# Reshaping a minibinder's interface with IsdG

The target was the heme-degrading monooxygenase IsdG from the Terrabacteria group.

Target sequence: MSVVKINAISVPEGAGPELEKRFAARKHAVDQEPGFEGFQLLRPTAGEDRYFVVTTWASEEDFQRWRDGRMPAAHAAEQGGRPAPVATGADLLEFEVVDLG

Starting binder: SEEERRIMKKILERFLKRYLGIESFEEFEKYVDAALFSGPNVPVVFAPDFLKDPSEENFKNLGFFYAMMSEEEQKKFKKVFEEVLEELEKERNQ

Backbone model:
């Protein structure tokens, strides 16, 4: 079941162009990861003030393998483990893609 | 100033090693990619450019980095800052 992860990033005033520049430089950083299906960077226009980084993965396991492999496991445990990936100013929103037939 | 930027670079490198376990710039860039695409929102979004090139423009972008830190992270960063300054003073007194 494909999953969608949305990293909602609160961006300080004036930092939007630098964030966009950073993503432009790194747009292929994940292309080769097993199960990665693509991403979009969404600039807020109305109704939401945060940037959304929308990634699509073939499975939850593919996402977790990639993320755990890139982040130090020992440091993640020291930072309060699985349920507290709390970064001030960002939330990870997690979805399954519904098959509507 | 240029000296201030050099000191800030040392502080950032020590912070990354101590609190994130990151030993190299390549490892740091991979960490930042994961954070950018999936969170957590760590204040690393702007730091790689400054570590690679400690110019005045990239130093100004670090202000966004610090502003994105939680209060706990800001305290950790200030502690490293104080330690680096203390070490530099001890070296001068040698």
């Amino acid at each position: 079941m494909s999953v969608v992860k949305i990293n909602a990033i609160s961006v300080p005033e004036g930092a939007g162009p630098e964030l966009e520049k950073r993503f432009a430089a790194r747009k292929h950083a994940v292309d080769q990861e097993p199960g990665f299906e693509g991403f979009q960077l969404l600039r807020p226009t109305a109704g939401e003030d945060r940037y959304f980084v929308v990634t699509t993965w073939a499975s939850e396991e593919d996402f977790q393998r990639w993320r755990d492999g890139r982040m130090p496991a020992a440091h993640a445990a020291e930072q309060g483990g699985r349920p507290a990936p709390v970064a001030t100013g960002a939330d990870l929103l997690e979805f399954e893609v519904v098959d509507l037939g | 100033s240029e000296e201030e930027r050099r000191i800030m670079k040392k502080i950032l490198e020590r912070f990354l090693k101590r609190y994130l376990g990151i030993e190299s710039f390549e490892e740091f860039e991979k960490y930042v990619d994961a954070a950018l695409f999936s969170g957590p929102n760590v204040p690393v979004v702007f730091a790689p450019d400054f570590l690679k090139d400690p110019s005045e423009e990239n130093f100004k972008n670090l202000g966004f980095f610090y502003a994105m830190m939680s209060e706990e992270e800001q305290k950790k960063f200030k502690k490293v800052f104080e330690e680096v300054l203390e070490e530099l003073e001890k070296e001068r007194n040698q």

Every structure and outcome here was a computational prediction, not a laboratory measurement.

## The binder's central helices and connecting loop

The first candidate made F37->E + F46->Y in binder helices 2 and 3. Neither phenylalanine had assignable contacts, because the starting design could not be reliably placed on the target. The result was a predicted loss, and the starting design remained the template. The candidate's placement was also uncertain, so no contact explained the decline.

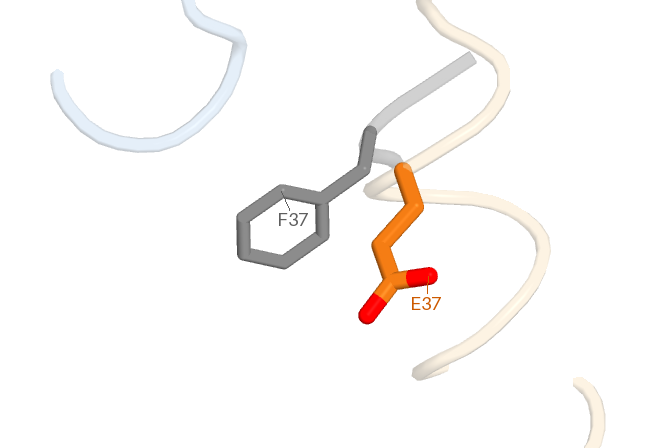
F37->E with the old binder overlaid on the new pose, old side chain gray and new orange; target residues, blue in close-ups, were too distant to draw. Throughout, dashed lines are the polar contacts of just the one model drawn; some don't hold up in repeat predictions, and the text doesn't count them.

Next came F46->S + F64->T, removing rings with no established partners from helices 3 and 4. The prediction was essentially unchanged, and neither substitution was kept. Binder S46 found no consistent partner, while T64 only grazed target P12 and A15, probably too lightly to help.

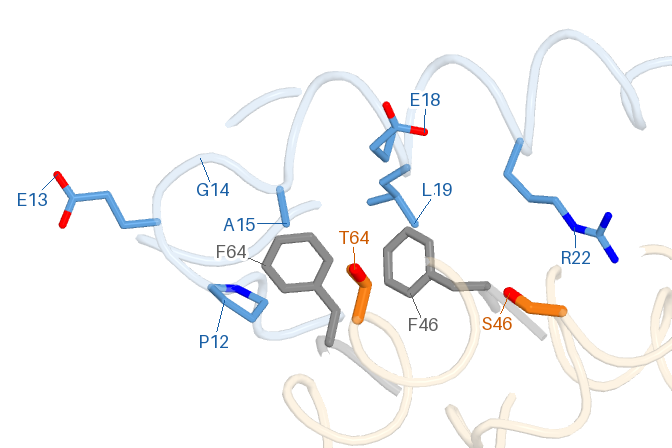
F46->S + F64->T near target P12, A15, E18, L19 and R22.

P40->V + P48->Y replaced two prolines, likewise without defined contacts, in the loop after helix 2 and in helix 3. A predicted gain made this the template. The binder now had a credible placement, with its V40 against target M71 and its Y48 against target R26. Proline restricts the backbone and cannot donate a helical hydrogen bond, so backbone relief may have helped alongside the new packing.

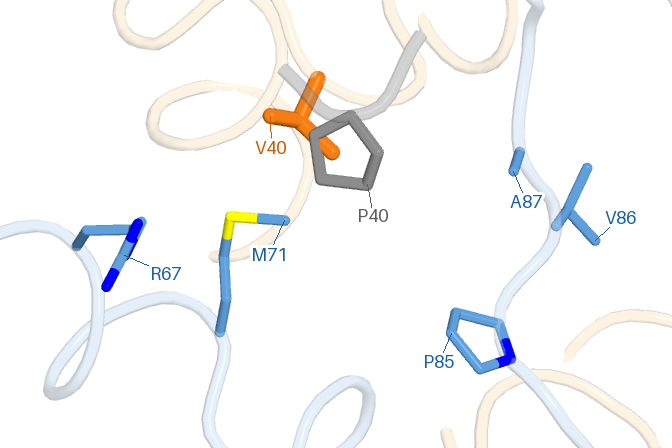
P40->V near target R67, M71 and P85 through A87.

## Helices 2 to 4 against the target surface

Y31->I + A34->M altered helix 2, where both old residues touched target M71 and binder A34 also met target R70. The candidate came out level with the template and was set aside. Binder M34 lay against target W66 and R70, whereas I31 merely brushed that arginine. Added packing at one position may have offset reduced packing at the other.

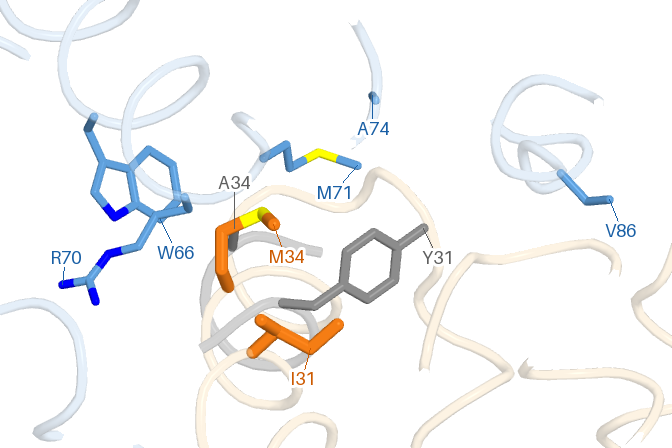
Y31->I + A34->M near target W66, R70 and M71.

Before D49->Y + M68->F, binder D49 formed salt bridges with target R22 and R26, and binder M68 rested on target P12. The predicted loss was large, and the binder no longer had a reliable placement. Removing a negative charge beside two arginines was a plausible cause, although a rigid ring might also have fitted poorly where flexible methionine had been.

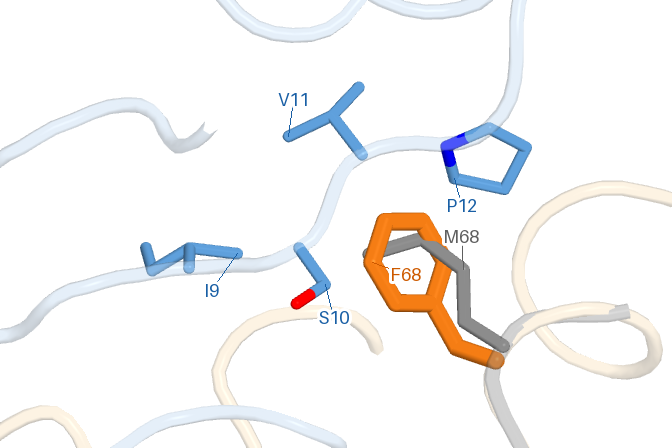
M68->F beside target I9, S10, V11 and P12.

Y19->N + K30->N changed two glancing contacts: binder Y19, in helix 1, with target P83 and P85, and binder K30, in helix 2, with target R70. It made no appreciable difference, and the template stayed. The first asparagine skimmed target P83 and A84 and the second R70, suggesting that these positions contributed little.

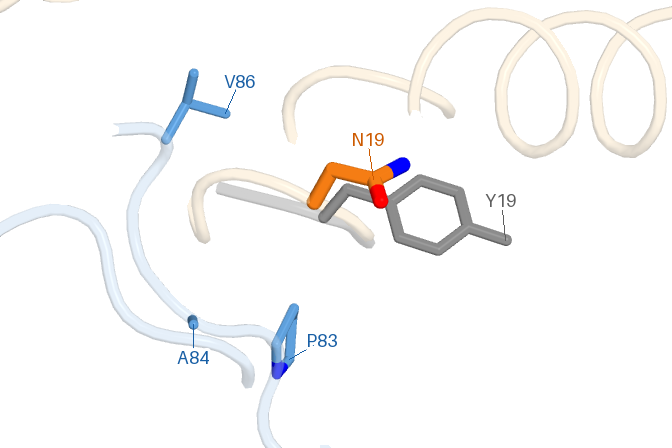
Y19->N near target P83, A84 and V86.

L36->F + N58->I replaced a helix 2 leucine nestled against target F23 and R26 and a helix 4 asparagine hydrogen-bonded to target R22. A predicted loss followed, with no dependable arrangement of the complex. The phenylalanine may have been too bulky, and isoleucine's side chain could not form a hydrogen bond.

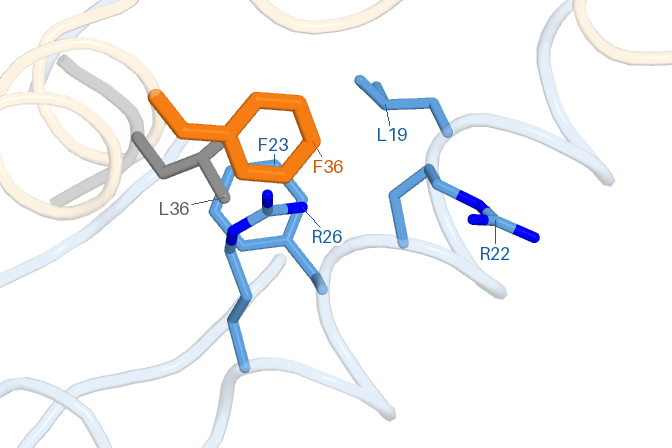
L36->F among target L19, R22, F23 and R26.

With A34->S + V42->K, two nonpolar contacts became polar. The alanine had touched target R70 and M71, and the helix 3 valine had sat against target I9, L19 and F23. This brought a predicted loss and left the binder's position unresolved. Burying lysine's charge in a hydrophobic patch was the likelier problem, though serine may have contributed.

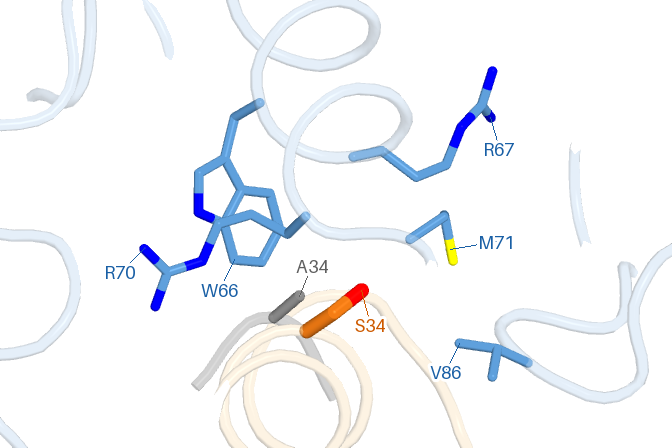
A34->S near target W66, R67, R70 and M71.

L36->Y + F64->Y exchanged the leucine beside target F23 and R26 and the phenylalanine lying over target G14, A15 and E18. The pair was dropped after a predicted loss. No trustworthy contacts emerged, but either site might have struggled to accommodate extra bulk and a hydroxyl group.

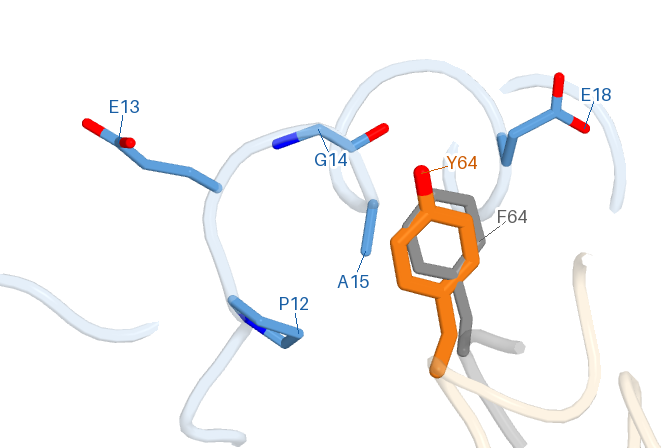
F64->Y beside target P12 through A15 and E18.

E2->K + A34->F combined a charge reversal in helix 1, where there was no stable target contact, with enlargement of the alanine facing target R70 and M71. The outcome was a predicted gain, and both substitutions entered the template. Binder F34 reached target W66, R67 and R70, although binder Y31 left target M71 and binder F64 left target E18. An aromatic ring can pack well against tryptophan and arginine, making F34 the probable contributor, though it was not tested alone.

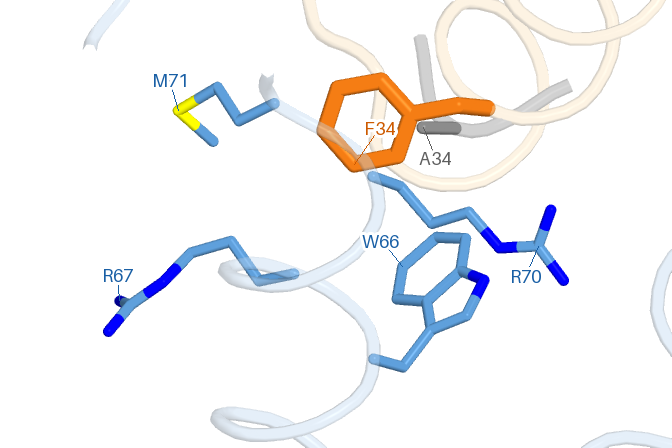
A34->F among target W66, R67, R70 and M71.

## Around target E18, R22 and R26

In N61->F + Q74->K, the helix 4 asparagine had leaned on target E18, while the helix 5 glutamine had no regular target partner. This candidate became the template with a predicted gain. Binder F61 kept the contact with target E18, binder F64 regained it, and binder E57 no longer held a like charge nearby. K74 stayed off the target. Better packing along the glutamate and less repulsion could both have helped.

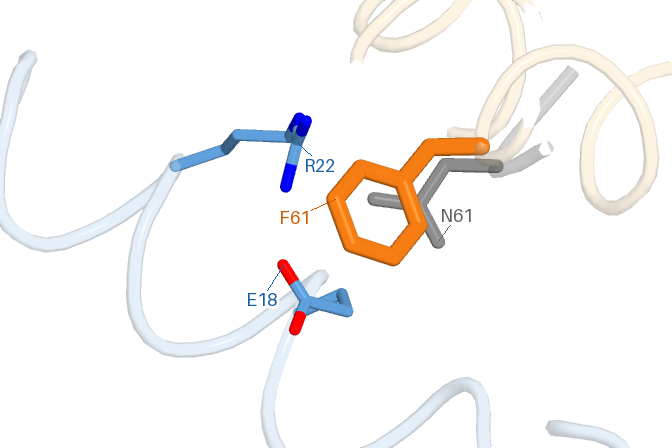
N61->F beside target E18 and R22.

E13->L + P43->G changed binder residues in helices 1 and 3, neither in sustained contact with the target. Both substitutions were carried forward on a predicted gain. The new residues made no lasting contacts either, and binder M68 lost its contact with target V11, so the contacts did not explain the result. Replacing proline perhaps eased the backbone beside binder V42.

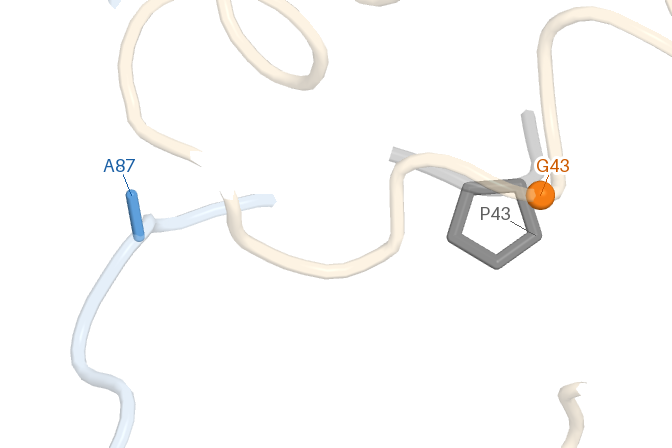
P43->G near target A87.

L36->D + V40->Y replaced the leucine against target F23 and R26 and the loop valine, which by then rested on target A87. A large predicted loss resulted. Binder D36 still touched target F23 and formed a salt bridge with R26, but binder Y40 only skirted target N7, P85 and V86. The bridge apparently could not compensate for a charge beside a hydrophobic ring, looser loop packing, or both.

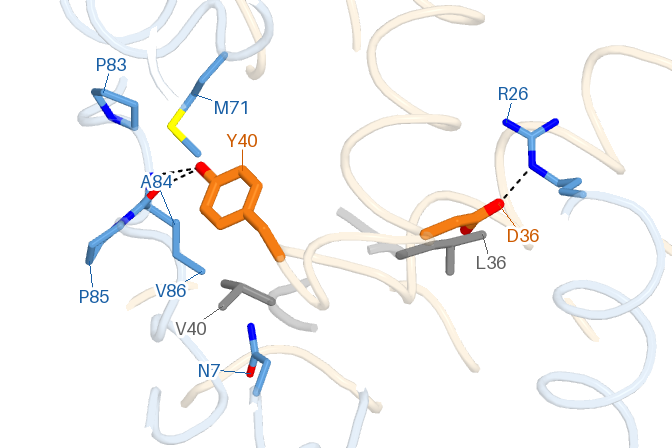
L36->D + V40->Y near target N7, R26, P85 and V86.

L20->V + F61->K shortened a helix 1 leucine with no persistent target contact and put a positive charge in place of the ring on target E18. The prediction was a loss. Binder K61 did form a salt bridge with that glutamate, and V20 grazed target P72. Elsewhere, binder M68 reached target L19, while binder F46 lost target R22. The ion pair may have been worth less than aromatic packing, since charges must shed water to meet.

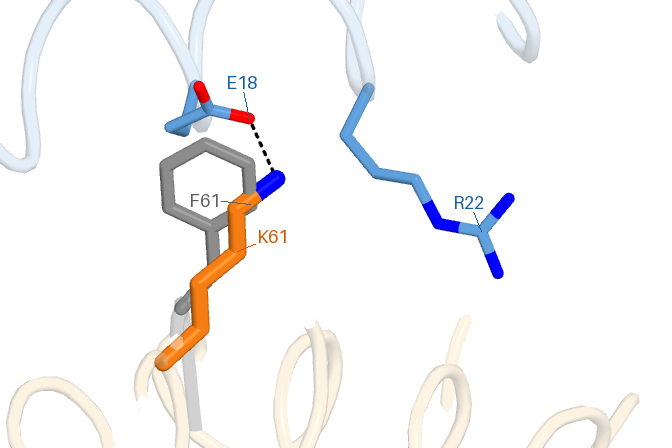
F61->K beside target E18 and R22.

L36->D + F64->Y paired two earlier substitutions, at the leucine touching target F23 and R26 and the ring covering target G14, A15 and E18. Together they gave a large predicted loss, and the binder shifted. Its D36 formed salt bridges with target R22 and R26, its Y64 hydrogen-bonded to the backbone of target G14, and its K60 paired with target E18. However, binder D33, V40 and V42 came away from target A29, A87 and L19, respectively. The added polar contacts seemed a poor trade for that packing.

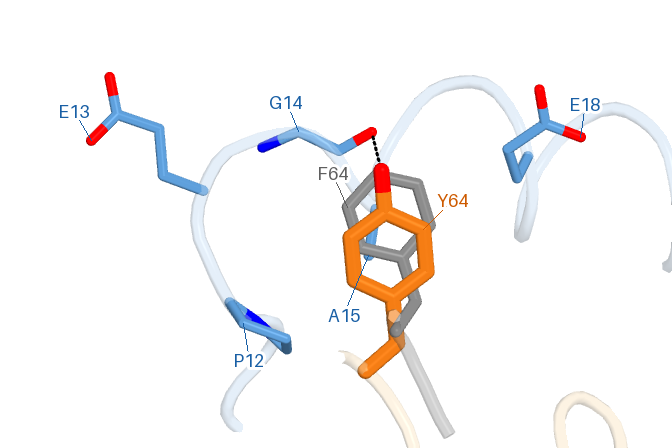
F64->Y near target P12, G14, A15 and E18.

L36->I + V45->F changed the branching of the side chain against target F23 and R26 and enlarged a helix 3 valine touching target R22. Here the predicted loss was large. Binder I36 kept the leucine's partners, and F45 spread across target L19, R22, F23 and R26. Yet binder F37 lost target R26 and K27, and binder V40 lost target A87. The new ring may have wedged its neighbors away, although isoleucine's shape could also have mattered.

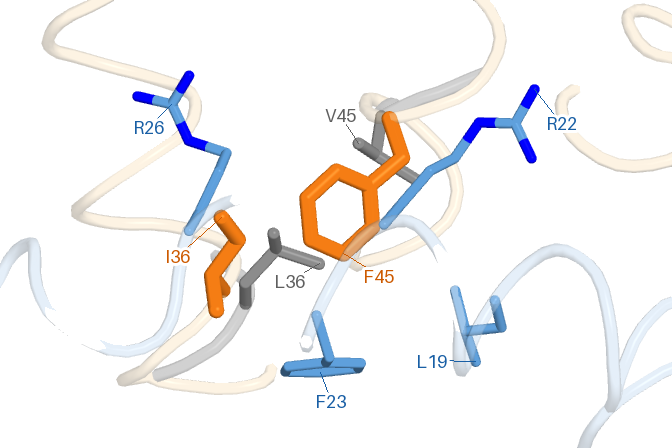
L36->I + V45->F among target L19, R22, F23 and R26.

Y48->K + F61->E placed charges where rings had rested on target R26 and E18, respectively. The template was retained, as this candidate showed a large predicted loss. Each new side chain sat close to a target residue of its own charge. Repulsion and lost aromatic packing probably outweighed a salt bridge from binder E61 to target R22 and a backbone hydrogen bond between binder S38 and target N7.

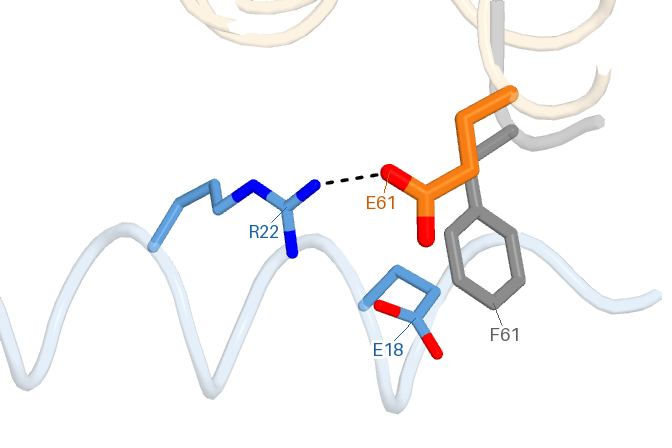
F61->E beside target E18 and R22.

## The interface as a whole

The best design carried E2->K + E13->L + A34->F + P40->V + P43->G + P48->Y + N61->F + Q74->K. It represented a large predicted gain over the start, with a confidently modelled interface.

Final binder: SKEERRIMKKILLRFLKRYLGIESFEEFEKYVDFALFSGVNVGVVFAYDFLKDPSEENFKFLGFFYAMMSEEEKKKFKKVFEEVLEELEKERNQ

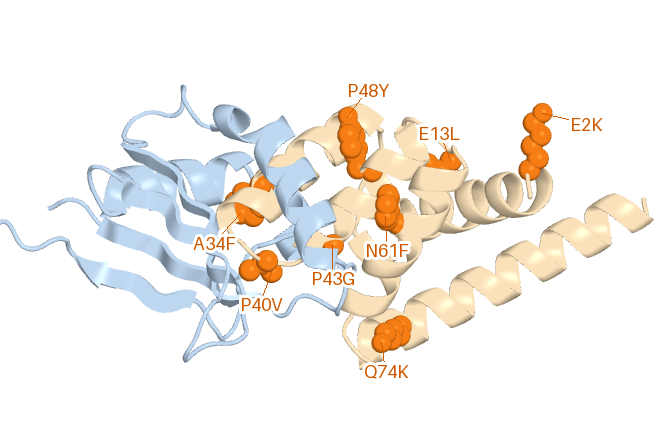
The final complex, with the target pale blue, the binder pale orange and side chains differing from the start as orange spheres.

The predictions favored a largely hydrophobic and aromatic binder face. In helix 2, that meant F34 against target W66, R67 and R70, L36 against target F23 and R26, and F37 against target R26, K27, V30, F39 and W66. Compact valines suited binder positions 40, 42 and 45, with V42 meeting target I9 and L19. Binder rings F46, Y48, F61 and F64 lay along target E18, R22 and R26, while binder A67 and M68 covered target P12. Acidic binder residues D33 and D49 paired with target R26 and R22, respectively.

Because substitutions came in pairs, the warnings for individual positions remained inferences. The predictions disfavored replacing binder L36 or D49, enlarging V40 or V45, adding a hydroxyl to F64, and putting charges at binder positions 42, 48 or 61. Even beside charged target residues, they favored keeping well-fitted packing over trading it for new salt bridges.